Reading a nanobody interface on an archaeal PepSY domain

A phenylalanine on a target helix sits in the middle of this site, with a leucine and an isoleucine nearby and polar side chains along the same helix. The target is a PepSY domain-containing protein from a Nitrososphaerota archaeon, possibly just one domain of it. Every structure and binding outcome here is computed, and none has been measured.

Target: MGYEHSRKEGSSHKQTPGLIDMLRARETTRKFLQQLHSTVIFKDAVLKKNVWEVTMDVGLIEEQLLHVKVDAYTGRILECA

Starting nanobody: QVQLVESGGGLVQAGGSLRLSCAASGSTISDYWMGWYRQAPGKQREVVATSVSDTITLYADSVKGRFTISRDNDKNTVDLQMNNLKPEDTADYYCRAIADTTSLPDEDYWGQGTQVTVSS

The two are predicted to dock like this:
């Protein structure tokens, strides 16, 4: 028994074991964008082949959409454009 | 629990360069987003740069092209190379470790800071 086993098995299973759900992908994306943006508004999230594609609006006056790819297994940020 | 110790601050003339270093202990930095922040007197602390992974890095607009953040997972360090320094870069600089996944506690760790003064 090691801490890596506890983390792996201690996660809340949401009916899709091994993949993070949309709320986790959205939360990770918000945390990432909040490093540089004071306003982060969720617009959309789509799961494509084990990658969450999350769209956020970071604009203050004019809409400014950023698209972030999040690995659905690890939760790591893969790309931002 | 992560301990962060910054070094490399000092007095430098405008146009000069400094390299800040952050040594981490207590955990590997590979599990964290590692960042440099700064706070000038009378101002709020602001992000300077964040190393999200080996391939994804964020920079504040005010430092792009002049500052470079780098991490060394083997040495467990995060450095900030600061080139073409300006008086407005004068601040206390802080290292921060941010938990990056749901598999770690949502905890932030801060160093004690290192002072950078850029004179005209």
């Amino acid at each position: 028994m090691g801490y890596e086993h506890s983390r792996k098995e201690g996660s809340s299973h949401k009916q899709t074991p091994g993949l993070i759900d949309m709320l986790r992908a959205r939360e990770t994306t918000r945390k990432f964008l909040q490093q540089l943006h004071s306003t982060v508004i969720f617009k959309d999230a789509v799961l494509k082949k084990n990658v969450w594609e999350v769209t956020m609006d970071v604009g203050l006056i004019e809409e400014q959409l950023l698209h972030v790819k999040v690995d659905a297994y690890t939760g790591r940020i893969l790309e931002c454009a | 629990q992560v301990q962060l110790v910054e070094s490399g601050g000092g007095l430098v003339q405008a146009g000069g360069s400094l390299r800040l270093s952050c040594a981490a202990s207590g955990s590997t930095i590979s599990d964290y987003w590692m960042g440099w922040y700064r706070q000038a007197p009378g101002k709020q602390r602001e992000v300077v740069a964040t190393s999200v992974s080996d391939t994804i890095t964020l920079y504040a607009d005010s430092v792009k092209g002049r500052f470079t953040i780098s991490r060394d997972n083997d040495k467990n360090t995060v450095d900030l190379q600061m080139n073409n320094l300006k008086p407005e870069d004068t601040a206390d600089y802080y290292c921060r470790a941010i938990a990056d996944t749901t598999s770690l506690p949502d905890e932030d760790y801060w160093g004690q800071g290192t002072q950078v003064t850029v004179s005209s």

Numbering runs sequentially along each chain, without an antibody scheme. That phenylalanine is target F32, initially surrounded by binder W33 in CDR1 and V52, I56 and L58 in CDR2. Binder Y37 and T50 hydrogen-bond to target Q35, while CDR3 reaches target R24 and K31. Changes always refer to the binder, and each variant is built on and compared with the current lead, the best design so far.

The first variant combines L58W and S103G. L58 rests against target F32, Q35 and L36, while S103 in CDR3 has no stable contact. The result is a predicted loss, with no reliable binding arrangement. Tryptophan may be too bulky, or glycine may loosen the loop.

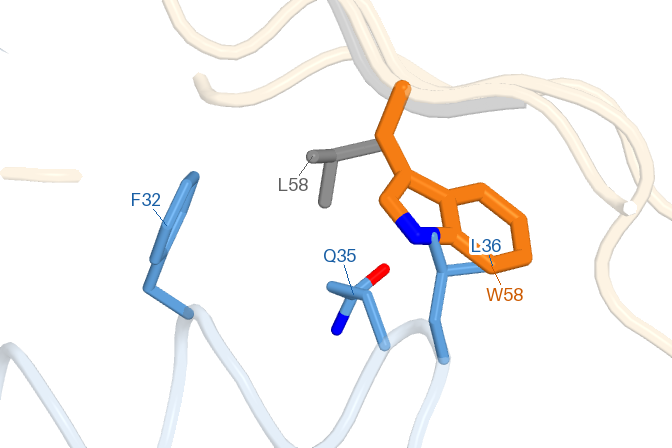
L58W overlaid on the earlier pose near target F32, Q35 and L36, with the old side chain gray, the new one orange and the target blue. The close-ups each come from a single predicted structure, whose polar contacts are dashed; the text counts only contacts that most of the models share.

D100P replaces a CDR3 aspartate that only grazes target R76. Predicted affinity rises, and this becomes the current lead. The binder shifts, and the backbone of P100 hydrogen-bonds to target T28. Proline restricts backbone motion, so it may hold the loop in a shape that suits the helix.

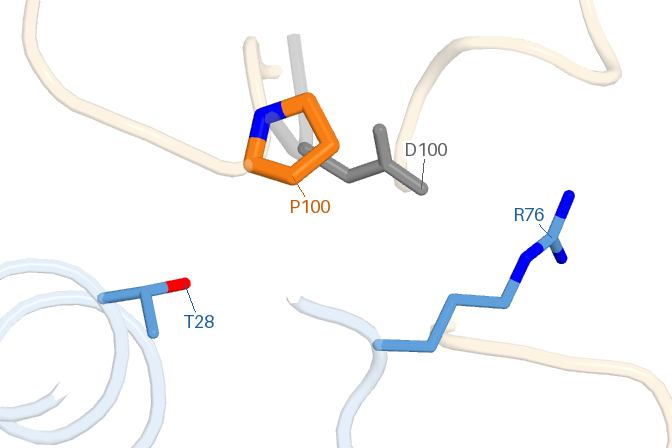
D100P with target T28 and R76.

T101Y enlarges the next residue, which brushes target T28 and K31. It comes out behind in the prediction. Y101 lies against target G75 and forms hydrogen bonds involving its own backbone with target R24 and the backbone of target T74, while binder W33 picks up target T28. The binder shifts again, perhaps at a cost these contacts cannot repay.

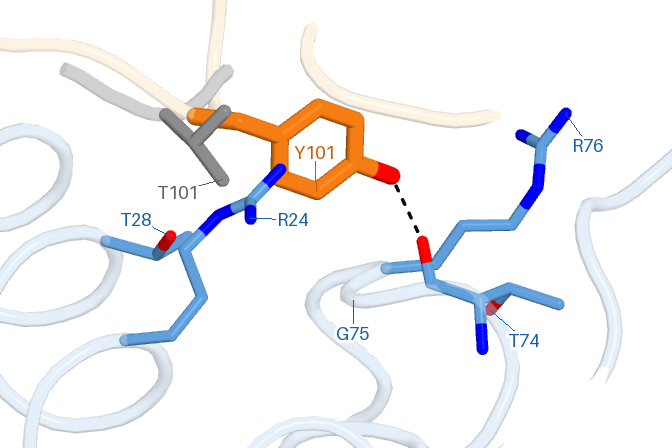
T101Y with target R24, T28, T74, G75 and R76, the old binder overlaid on the new pose.

I98L, A99G and P100L rewrite a stretch of CDR3. I98 leans on target K31, and the backbones of A99 and P100 bond to target K31 and T28. The predicted loss is large, and no dependable complex emerges. Adding glycine while removing proline plausibly leaves the loop too flexible.

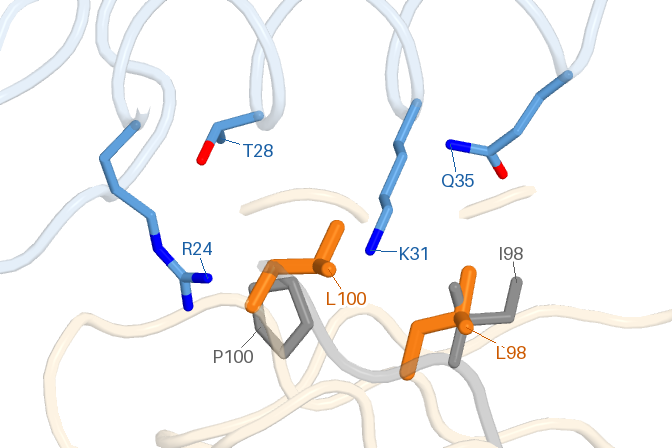
P100L and I98L with target R24, T28, K31 and Q35.

Next, W33F is paired with T101Y. W33 covers target K31, F32 and I77, and T101 skims the helix. The predicted effect is negative. F33 keeps the same partners and Y101 meets target R24, but target K31 loses its contact with binder I98 and its salt bridge to binder D108, which may account for the drop.

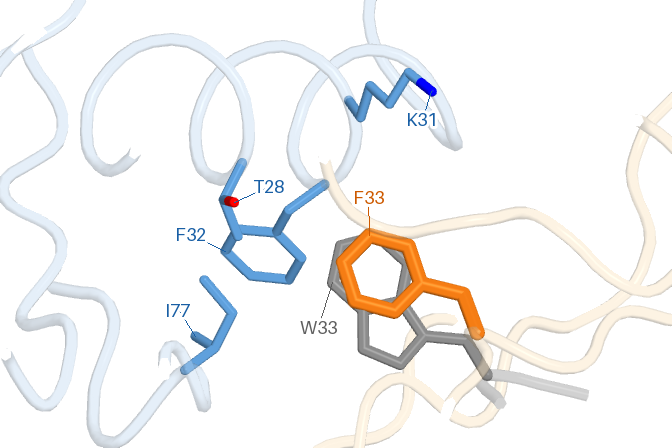
W33F with target T28, K31, F32 and I77.

Another variant joins W33F, at that same contact, with S53G, at a CDR2 serine lacking a steady partner. Predicted affinity falls sharply, and the binder cannot be placed with confidence. Since F33 kept its contacts in the previous variant, a loosened CDR2 is a reasonable suspect.

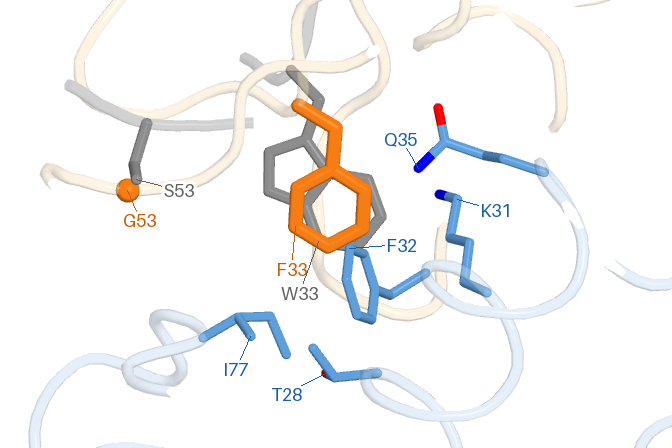
W33F and S53G with target T28, K31, F32, Q35 and I77.

D31N, W33F and V52A come together. Binder D31 in CDR1 has no lasting contact, while W33 and V52 share target F32 and I77. This is a predicted gain, and all three changes carry forward. N31 stays free, and F33 and A52 keep their predecessors' partners. Binder V47 now meets target L36, and T50 and I98 nestle against target Q35, although the L58 contact with Q35 and the D108 salt bridge disappear. Smaller side chains may let the surfaces settle together, but no single change can take the credit.

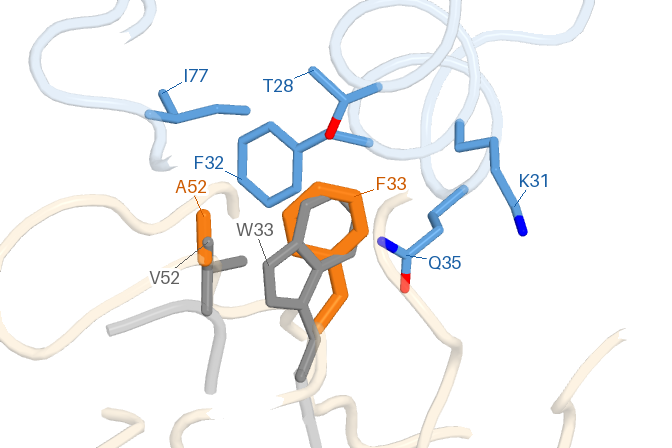
W33F and V52A with target T28, K31, F32, Q35 and I77.

F33Y and T101S alter the ring on target K31, F32 and I77 and a threonine whose backbone now bonds to target K31. The pair comes out behind in the prediction. Y33 adds hydrogen bonds to target T28, but S101 loses the K31 bond and only skims the helix. New hydrogen bonds need not pay off, since polar groups must shed water to form them.

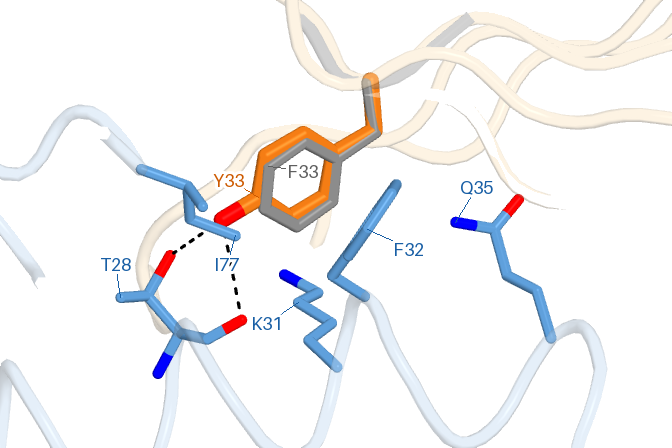
F33Y with target T28, K31, F32, Q35 and I77.

F33W restores the larger ring at that contact, alongside A99S and T102V. A99 bonds to target K31 through its backbone, and T102 grazes the same lysine. Predicted affinity falls. S99 keeps its bond, W33 adds target T28, V102 meets target R24, E27 and K31, and binder R96 bonds to target Q35. However, the bond from P100 to target T28 is gone, which may outweigh the additions.

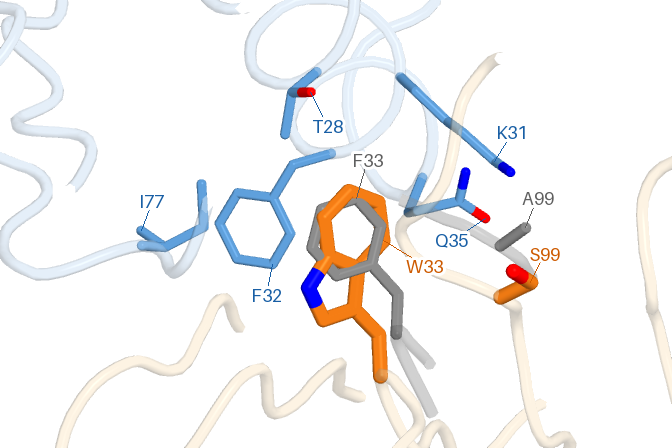
F33W and A99S with target T28, K31, F32, Q35 and I77.

F33T, A52L and L58M change three residues touching target F32, of which the first two also touch target I77 and the third target L36. The predicted effect is strongly negative, leaving no trustworthy placement. Losing the ring while enlarging its neighbor probably spoils the fit around F32.

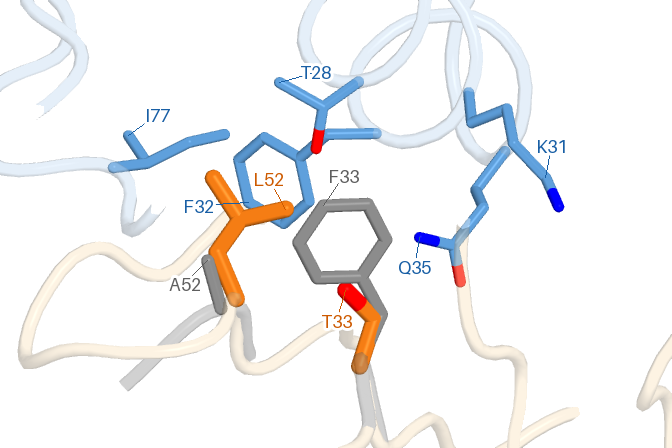
F33T and A52L overlaid on the earlier pose with target T28, K31, F32, Q35 and I77.

Then come I56P, L58I and T101N. I56 spans target F32, I77, L78 and E79, L58 touches target F32 and L36, and T101 has its backbone bond to target K31. A large predicted loss follows, without a convincing complex. Proline could distort CDR2, and isoleucine branches closer to the backbone than leucine, so either might upset the packing.

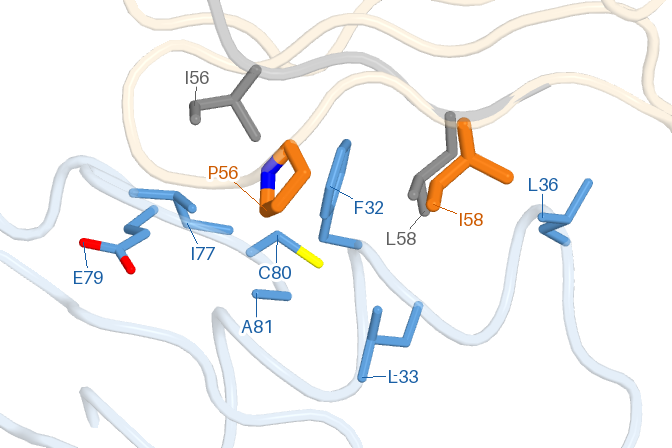
I56P and L58I overlaid on the earlier pose with target F32, L33, L36, I77, E79, C80 and A81.

I56L and L58F revisit those two hydrophobic contacts, together with S51T at a serine that brushes target F32. This variant comes out far behind in the prediction. F58 adds target C80, but L56 loses target F32 and L78, and T51 has no steady partner. Side-chain shape seems to matter here beyond hydrophobicity alone.

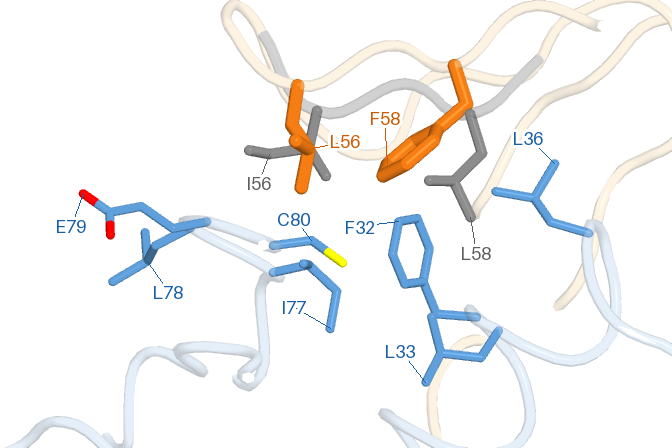
I56L and L58F with target F32, L33, L36, I77, L78, E79 and C80.

T101Y returns with D108E. T101 has its bond to target K31, while D108 in CDR3 now has no stable contact. The predicted effect is positive, giving a new current lead. Y101 lies on target R24 and E27, whose long side chains offer a ring some surface, and E108 stays unengaged. Tyrosine appeared in two earlier predicted losses, so its value may depend on the surrounding changes, or E108 may help in a way the contacts do not show.

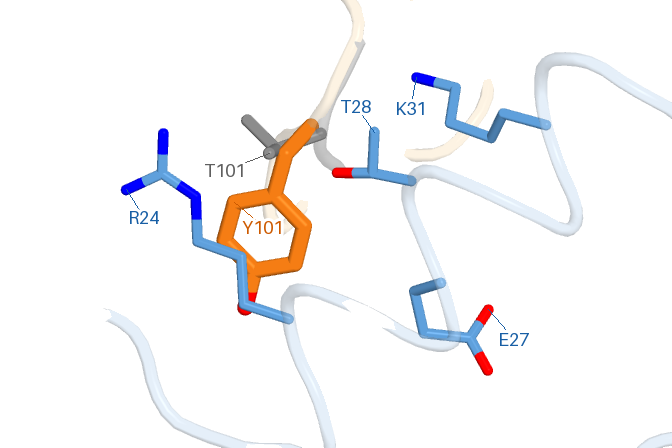
T101Y with target R24, E27, T28 and K31.

T50D alone replaces a CDR2 threonine that touches target F32 and both touches and hydrogen-bonds to target Q35. Predicted affinity drops steeply, and no reliable arrangement is found. Aspartate probably buries an unpaired charge beside F32 while giving up threonine's methyl group.

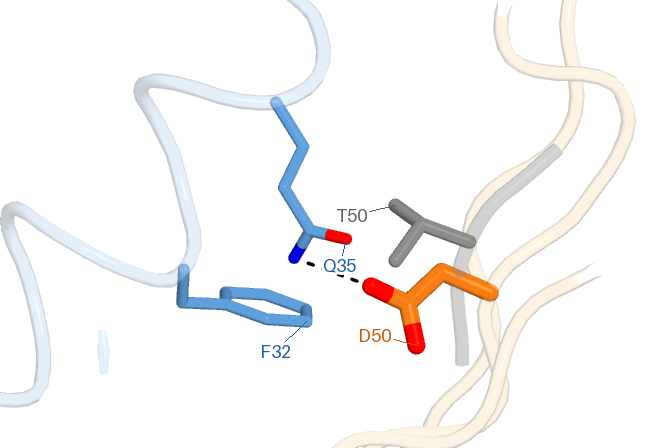
T50D with target F32 and Q35.

F33M, I56L and Y59L change two residues gripping target F32 and I77, plus a CDR2 tyrosine at the fringe of target L36. The predicted loss is large, with the binder's position left uncertain. Methionine may be a poor substitute for a flat ring, though I56L was also part of an earlier steep decline.

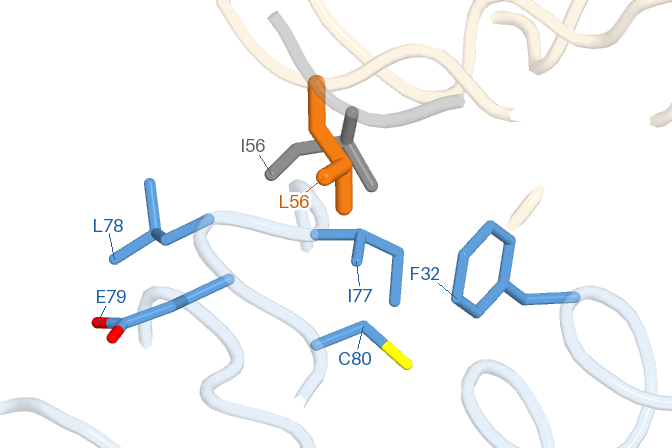
I56L with target F32, I77, L78, E79 and C80.

F33L, Y59F and Y101E alter the ring on target K31, F32 and I77, that fringe tyrosine, and the tyrosine on target R24 and E27. The set comes out well behind in the prediction and yields no credible complex. Two contacting rings vanish at once, and glutamate might be repelled by target E27, so the cause cannot be singled out.

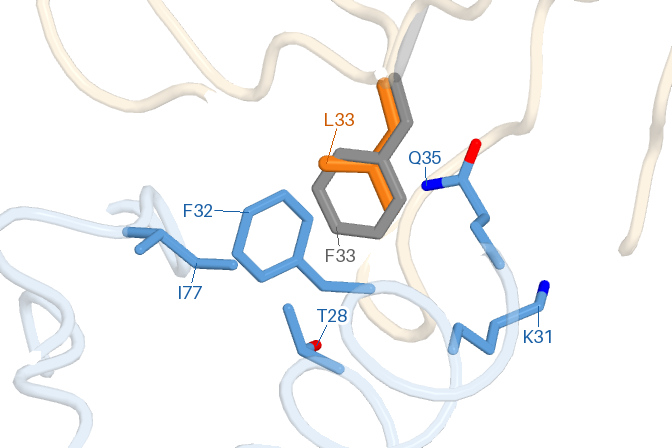
F33L with target T28, K31, F32, Q35 and I77.

S51I enlarges the serine that just reaches target F32. The result is a predicted loss. I51 still only grazes F32, and binder L58 gains target L33, so the contacts do not explain the decline.

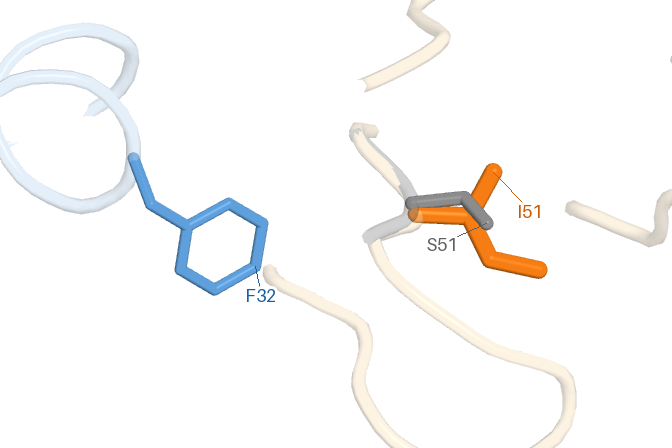
S51I with target F32.

The best design overall carries D31N, W33F, V52A, D100P, T101Y and D108E. It comes out far ahead of the start in the prediction, with a confidently modelled interface.

Final nanobody: QVQLVESGGGLVQAGGSLRLSCAASGSTISNYFMGWYRQAPGKQREVVATSASDTITLYADSVKGRFTISRDNDKNTVDLQMNNLKPEDTADYYCRAIAPYTSLPDEEYWGQGTQVTVSS

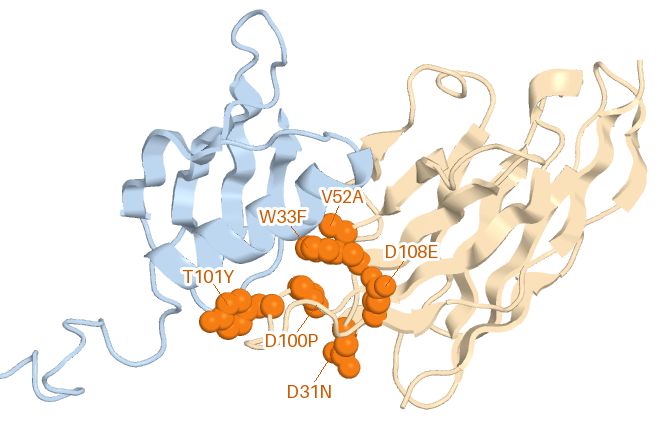
The final complex, with the target pale blue, the binder pale orange and side chains that differ from the start shown as orange spheres.

The predictions favor a close hydrophobic fit around target F32, L36 and I77, supplied by binder F33, a small A52, I56 and L58. Target Q35 is best served by neutral hydrogen-bonding partners, binder Y37 and T50, with V47 and I98 alongside. In CDR3, they favor A99 and P100 making backbone bonds to target K31 and T28, and in this setting Y101 against target R24 and E27.

They disfavor aspartate at binder position 50 and isoleucine at 51. Variants with a nonaromatic residue at 33, a replacement at 56 or 58, or a new glycine also all fall behind in the prediction, although each carried other changes. Extra contacts alone are a poor guide on this target, and the predictions favor preserving the fit around its F32 and the bonds along its helix.